# Fitting a minibinder to a peptidase C39-like domain

The surface at issue here is a short, largely nonpolar helix on a peptidase C39-like domain-containing protein from Hafniaceae. A histidine sits at one end, alanines and valines run along its length, and the neighboring loops supply polar groups. A 64-residue minibinder covers this patch with two helices.

Target sequence: MANLNDNLQLDMILDQLPNIPHDEQLSQPAGSNACGAYVLTAALAALVGWPNNRQISYGTQVRIILAQDTFAVAAGKVFAVTGILPPPGEDVVPPDGGYNSPAAMAKVACDFGLEVVINVTHAAYAVLGVLYPNELQNCLNVSGAEVLLNAEYSNDIADNAVQLLCVDNGNGGLHFIARGSNGFYYDPATGVRTRDWGDPQLDAFVVNSGYAFSGLWLVVTLPY

Starting binder: SRKEREKALIRELLRKLKALQERLGITSPAKIRKAIENQKEFFKAEGVDEVTDEEYEELAREVF

A model of the two together, with the target as the first chain:
Amino acid sequence: MANLNDNLQLDMILDQLPNIPHDEQLSQPAGSNACGAYVLTAALAALVGWPNNRQISYGTQVRIILAQDTFAVAAGKVFAVTGILPPPGEDVVPPDGGYNSPAAMAKVACDFGLEVVINVTHAAYAVLGVLYPNELQNCLNVSGAEVLLNAEYSNDIADNAVQLLCVDNGNGGLHFIARGSNGFYYDPATGVRTRDWGDPQLDAFVVNSGYAFSGLWLVVTLPY
Amino acid sequence: SRKEREKALIRELLRKLKALQERLGITSPAKIRKAIENQKEFFKAEGVDEVTDEEYEELAREVF
């Protein structure tokens, strides 16, 4: 049986980011909404990789991740599928991509054979319904994903799992960061991966990172 | 009583909702009201149902 230790795990990727060749871009394009796509692609790379061509799709968006695609190229293709929500206060998706749909992110993870749990606290549930009235139902419609309402956040992350956390920046913006089994974060806004900001539920996290946990997070898991 | 425990829970979660809305810059009265109603439906789905709609509204006015 294939051993998970033969694949890149997220904590290995997060620990080895300084060792990735210079042409690997780990930061999202400046000013872009690609954060969810970048953290999802980090999880895909860590848990599965793409040694063979892989189709991803959500709704009408279809892309093929090629075996030779670099991280940044793969992340761009993921973003073409996931960046489908109008930013808050806007009626249309920008040509360069909108906010990342949790449903689309879950579907892409399922296309890679991952199990996905979409977790929402009471407050995040209430706000999601205001910002994107259809998105909870879209998440429920992803046949390979589970939605947990009133989920409790856990700092204990399995070796075969990655957390994709939705955070806010205090200025009305939403962002995604990834957290691996070693407790460290990957922030695609800066490309930095070795920051241990601690428990996202605590005030210290806000002070250290400048982010506040929104109460929405995806857990993507490689089944055996 | 169960009702008083449920009121305390609801009040705390309404405060968390208000804090999240403020951080996200949600100021429209219609959007604020919709989120308050969404959270009520969530409580009912979880079996937090000793508090009447009228009592929930009073708690929401207290917080918001």

From the binder's first helix, Leu13, Leu17, Leu20 and Leu24 rest against the target, while Arg23 forms a salt bridge with target Asp168. The second helix runs from Lys31, beside target Val130, to Glu46, beside target His122 and Asn150.

All structures and binding effects here come from computation, not measurement. Each mutant is built on and compared with the best design so far, called the parent.

## Mutant 1: K16D

For K16D, the predicted binding verdict is favorable. Lys16, on the binder's first helix, only grazes target Ala123, whereas the shorter aspartate settles against target His122. Binder Arg23 also gains a backbone-to-backbone hydrogen bond with target Gly172. A carboxylate may be a better neighbor for histidine than a positively charged lysine is. The edit is carried forward.

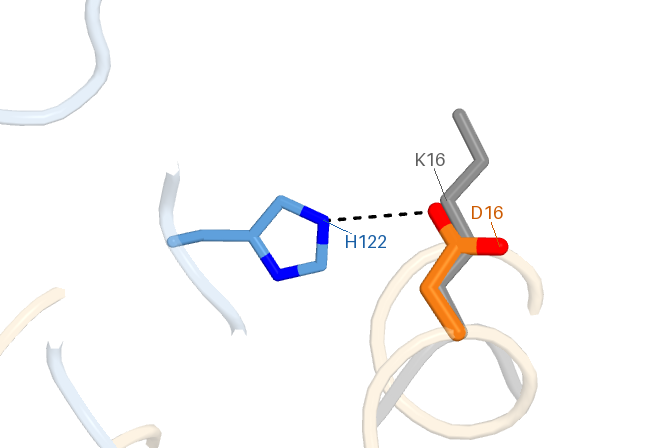
K16D beside target His122, with the old side chain in gray, the new one in orange and the target in blue. Throughout, dashed lines are the polar contacts of just the one model drawn; the text counts only contacts that most of the models share.

## Mutant 2: K34F

After K34F, the binder is expected to bind far more loosely. In the parent, Lys34 on the second helix leans on target Val130. Phenylalanine might seem a natural partner for valine, but the mutant cannot be placed reliably on the target, so there are no new contacts to explain the loss. Lys34 stays.

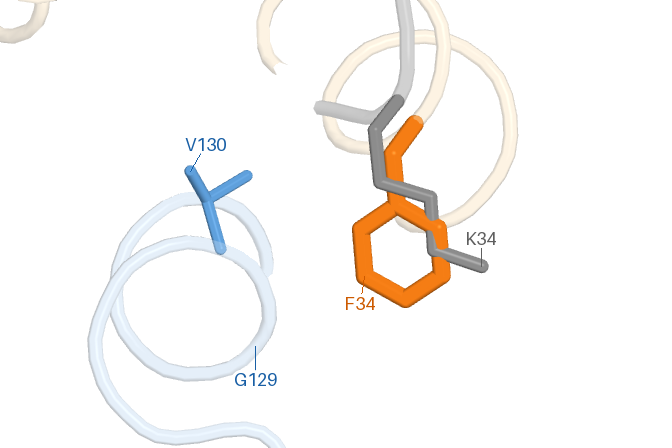
K34F with target Gly129 and Val130.

## Mutant 3: K31Y and F42I

In terms of predicted binding, K31Y with F42I is a step backward from the parent. Both edits lie on the binder's second helix. Tyr31 touches target Val130, as the lysine does. Ile42 keeps phenylalanine's contacts with target His122 and Tyr125 but loses Leu149 and Asn150, while binder Glu46 gains a hydrogen bond to His122.

The reduced reach at position 42 is a plausible cause, though the two edits cannot be separated. Neither is kept.

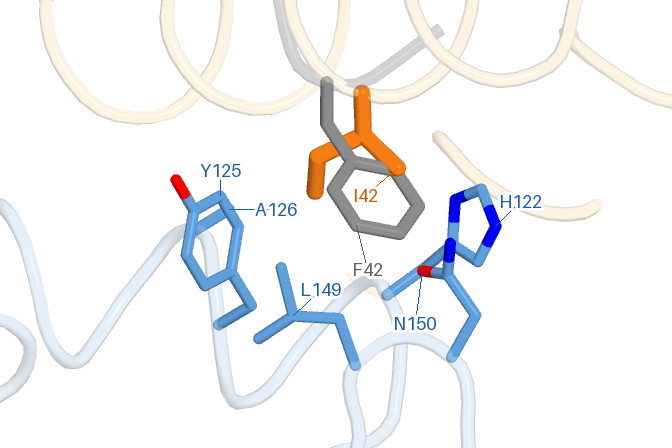
F42I among target His122, Tyr125, Ala126, Leu149 and Asn150.

## Mutant 4: L20N and L24F

The mutant carrying L20N and L24F is predicted to bind the target much less tightly than the parent. On the parent's first helix, Leu20 nestles among target Ala123, Val127 and Ser214, and Leu24 meets target Asp168 and Leu174.

No trustworthy arrangement emerges for the mutant. Burying a polar amide at position 20 could be costly, as could crowding a ring into position 24, and either or both may be responsible. The leucines stay.

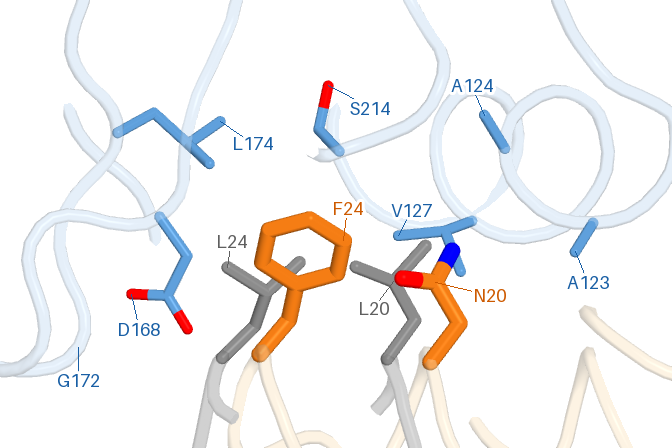
L20N and L24F with target Ala123, Ala124, Val127, Asp168, Gly172, Leu174 and Ser214.

## Mutant 5: K31W

Looking at K31W, the computed verdict is strongly unfavorable. Binder Lys31 lies against target Val130 from the early part of the second helix, and with tryptophan there the binder's position becomes uncertain. As at position 34, a rigid ring may fit poorly where a flexible chain can bend around the valine and leave its charge in water. The parent is unchanged.

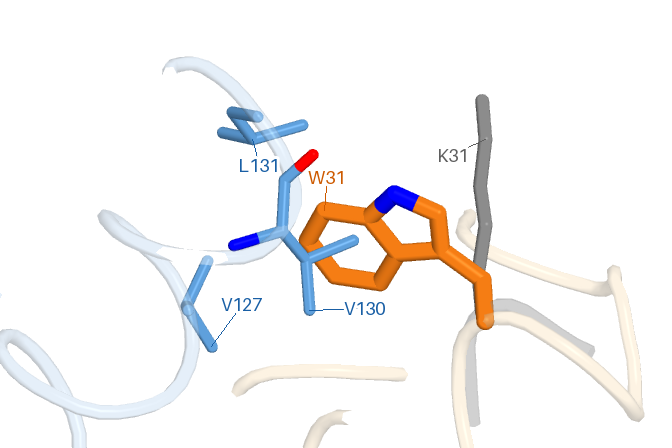
K31W laid onto the parent's pose, with target Val127, Val130 and Leu131.

## Mutant 6: Q39S

After Q39S, the binder is predicted to bind much more tightly. Gln39, on its second helix, already hydrogen-bonds to target His122. Serine keeps that bond and also fits snugly against the histidine.

The surroundings gain contacts too. Binder Leu13 adds a backbone hydrogen bond to His122, binder Leu17 reaches the same residue, and binder Phe42 meets target Thr121. A shorter side chain probably lets the surfaces close up without giving up the polar bond. Ser39 joins the parent.

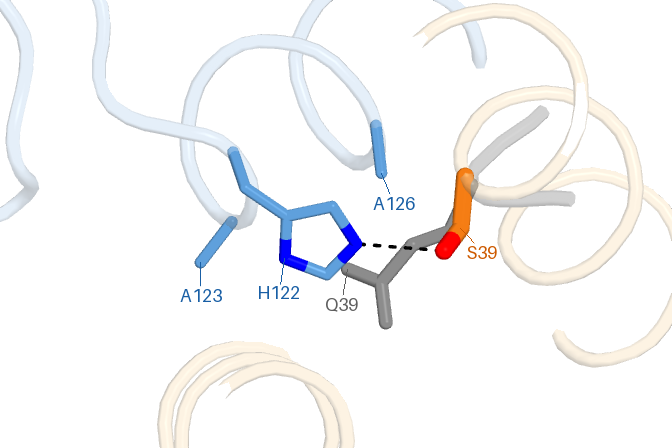
Q39S with target His122, Ala123 and Ala126.

## Mutant 7: L13R

In terms of modelled binding, L13R is neither a gain nor a loss. Arginine at this first-helix position still rests on target His122, but the backbone hydrogen bond disappears. So do the contacts of binder Leu17 with His122 and binder Phe42 with target Thr121. Losing them at no evident cost suggests that they are not the main source of the Q39S gain. The parent keeps Leu13.

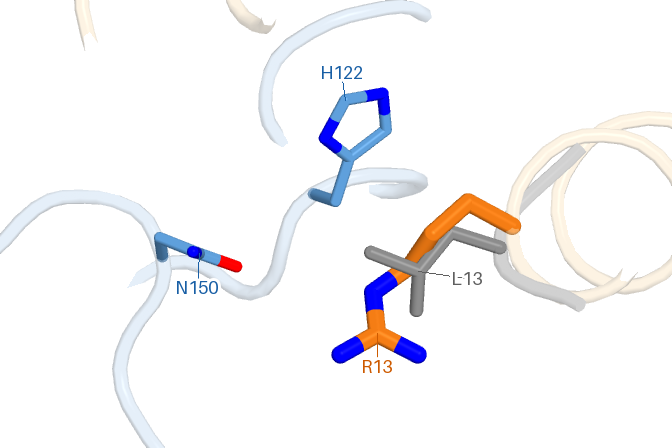
L13R with target His122 and Asn150.

## Mutant 8: N38V and F43N

With N38V and F43N, the binder is computed to hold the target far less tightly than the parent does. On the second helix, Val38 keeps contact with target Ala126 and adds Tyr125, but it cannot make asparagine's hydrogen bond to the Ala126 backbone. Binder Asn43 hardly reaches target His122, which the phenylalanine ring lies against. The three contacts lost in mutant 7 vanish here too.

Uncovering the histidine, breaking the hydrogen bond or both could account for the drop. Both edits are discarded.

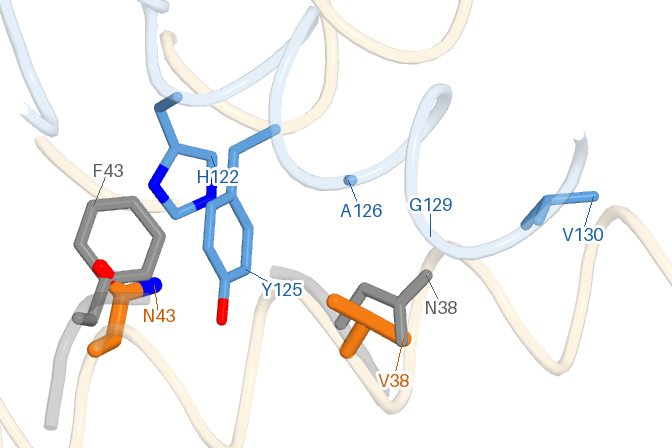
N38V and F43N with target His122, Tyr125, Ala126, Gly129 and Val130.

## Mutant 9: F42L

The predicted verdict on F42L is favorable. Leucine at this second-helix position gives up target Thr121 but retains His122, Tyr125, Leu149 and Asn150, the last two of which isoleucine misses in mutant 3.

Contacts shift along the first helix as well. Binder Leu17 trades target His122 for Val127, binder Gln21 also meets Val127, and binder Arg23 hydrogen-bonds to the backbone of target Phe213. Binder Leu13 loses its backbone bond to His122. A smaller nonpolar side chain that still spans the site may help both helices settle. Leu42 is carried forward.

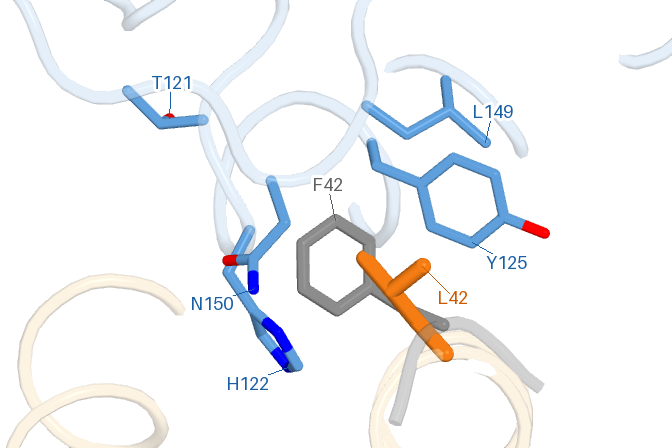
F42L among target Thr121, His122, Tyr125, Leu149 and Asn150.

## Mutant 10: L13R and Q21L

After L13R and Q21L, the binder is expected to bind tighter. Both first-helix positions keep their target partners, His122 for Arg13 and Val127 for Leu21. Binder Glu46 gains contact and a hydrogen bond with target Asn150, while binder Leu17 and Ala35 come away from Val127.

Leucine suits a valine neighbor better than polar glutamine does, and L13R alone is neutral in mutant 7. That hints at Q21L, but the parent has changed since then, so the credit belongs to the pair. Both are kept.

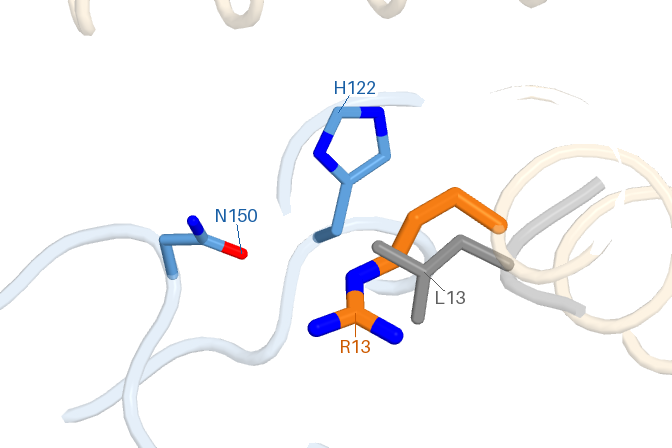
L13R beside target His122 and Asn150.

## Mutant 11: L17V

For predicted binding, L17V is neither better nor worse than the parent. Valine on the first helix touches target Ala123 and Ala126 just as leucine does, and binder Asn38 adds a contact with target Tyr125. Either aliphatic side chain seems sufficient to cover these small alanines. Leu17 stays.

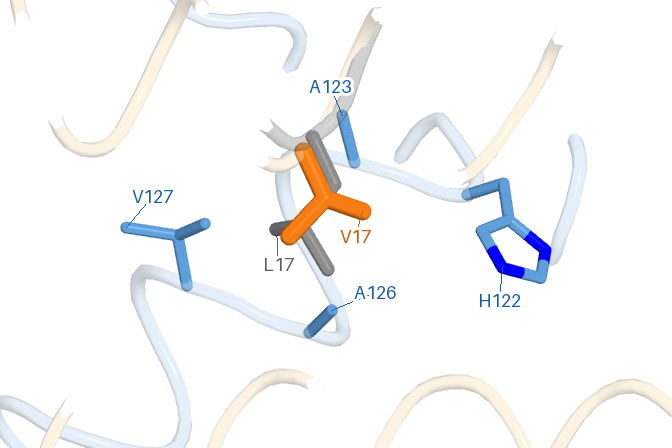
L17V with target His122, Ala123, Ala126 and Val127.

## Mutant 12: L21Y

The L21Y mutant is predicted to bind less tightly than the parent. Leu21, on the binder's first helix, sits against target Val127, but tyrosine only brushes it. Farther away, binder Glu46 loses its contact and hydrogen bond with target Asn150. The larger ring apparently cannot reproduce leucine's fit, and the edit is dropped.

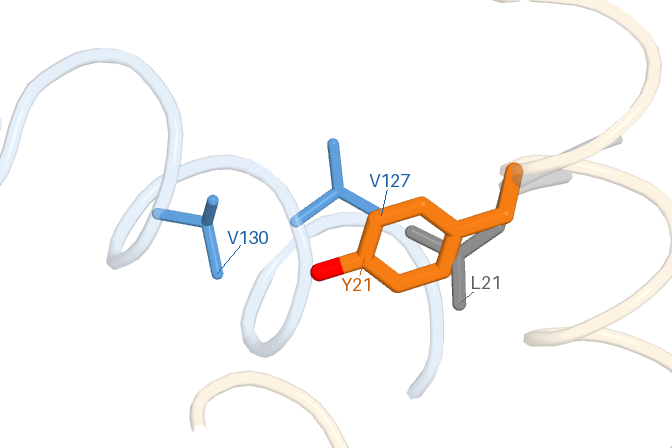
L21Y with target Val127 and Val130.

## Mutant 13: N38I

Looking at N38I, the computed verdict is neutral. This second-helix position loses its hydrogen bond to the backbone of target Ala126, but isoleucine spreads across Tyr125, Ala126 and Gly129. Binder Arg13 also gains a hydrogen bond to target Asn150.

The new contacts may offset the lost bond. That casts suspicion on F43N in mutant 8, although valine is not isoleucine and the parents differ. Asn38 stays.

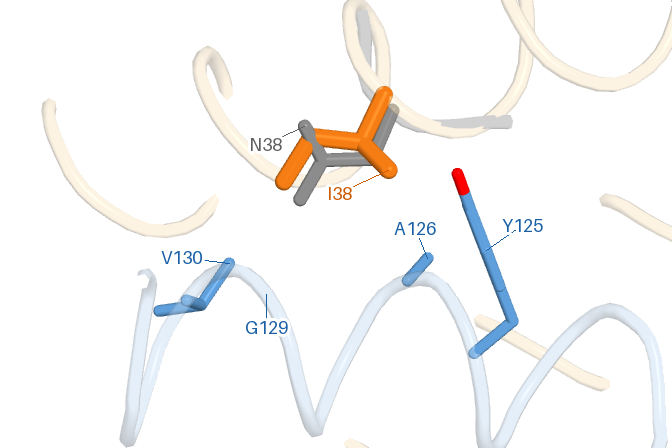
N38I with target Tyr125, Ala126, Gly129 and Val130.

## Mutant 14: A35V

After A35V, the binder is expected to bind more loosely. Ala35, on its second helix, only skims target Ala126 and Val130, while valine presses on both and on Val127. Around target Asn150, binder Arg13 gains a hydrogen bond and Leu42 gains a contact, but Glu46 no longer packs there.

The added contacts do not explain a loss by themselves. Perhaps the branched side chain acts as a wedge where the helices need to lie close. The parent keeps Ala35.

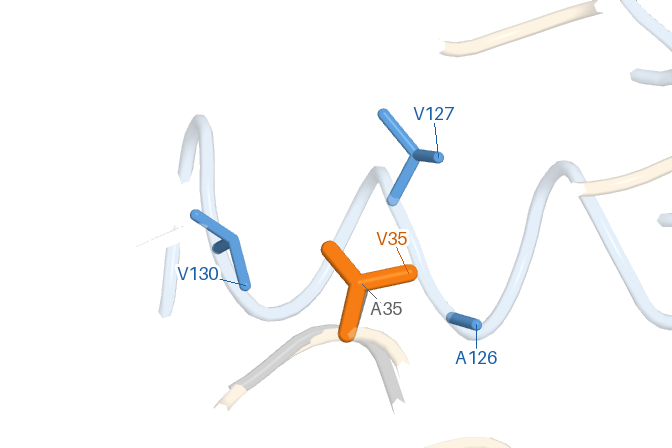
A35V with target Ala126, Val127 and Val130.

## Mutant 15: E46N

In terms of modelled binding, E46N is level with the parent. Glu46, late in the binder's second helix, touches and hydrogen-bonds to target Asn150. The shorter asparagine scarcely reaches that residue, and binder Leu42 picks up a contact with it. The bond may be worth little in competition with water, or the leucine may compensate. Glu46 stays.

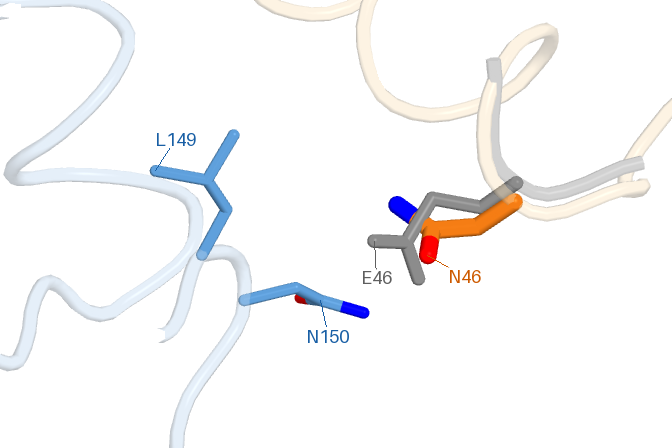
E46N with target Leu149 and Asn150.

## What this target wants from a binder

The best design is mutant 10, which carries L13R, K16D, Q21L, Q39S and F42L. It has a confidently modelled interface and is predicted to bind far better than the starting binder.

Final sequence: SRKEREKALIRERLRDLKALLERLGITSPAKIRKAIENSKELFKAEGVDEVTDEEYEELAREVF

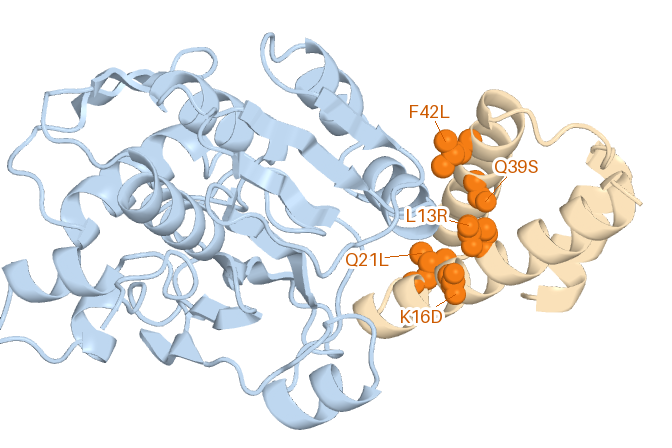
The final complex, with the target in pale blue, the binder in pale orange and side chains that differ from the start as orange spheres.

The predictions favor a close fit around target His122. On the binder, that means a small hydrogen-bonding serine at 39, aspartate over lysine at 16, and leucine over phenylalanine at 42, where it also reaches target Tyr125 and Leu149. Binder Phe43 looks worth keeping, though it is only changed as part of a pair.

Along the target's alanines and valines and the adjoining loops, they favor aliphatic side chains: leucine at binder position 21, a small alanine at 35 and, on paired evidence, leucines at 20 and 24. Flexible lysines at 31 and 34 suit target Val130. Binder Arg23 supplies the salt bridge to target Asp168, but its contribution is untested.

There is more latitude at binder positions 13, 17, 38 and 46, where the single edits leave predicted binding about the same. The predictions argue against aromatic rings at 21, 31 and 34 and extra bulk at 35, and they suggest caution about polar replacements at 20 and 43.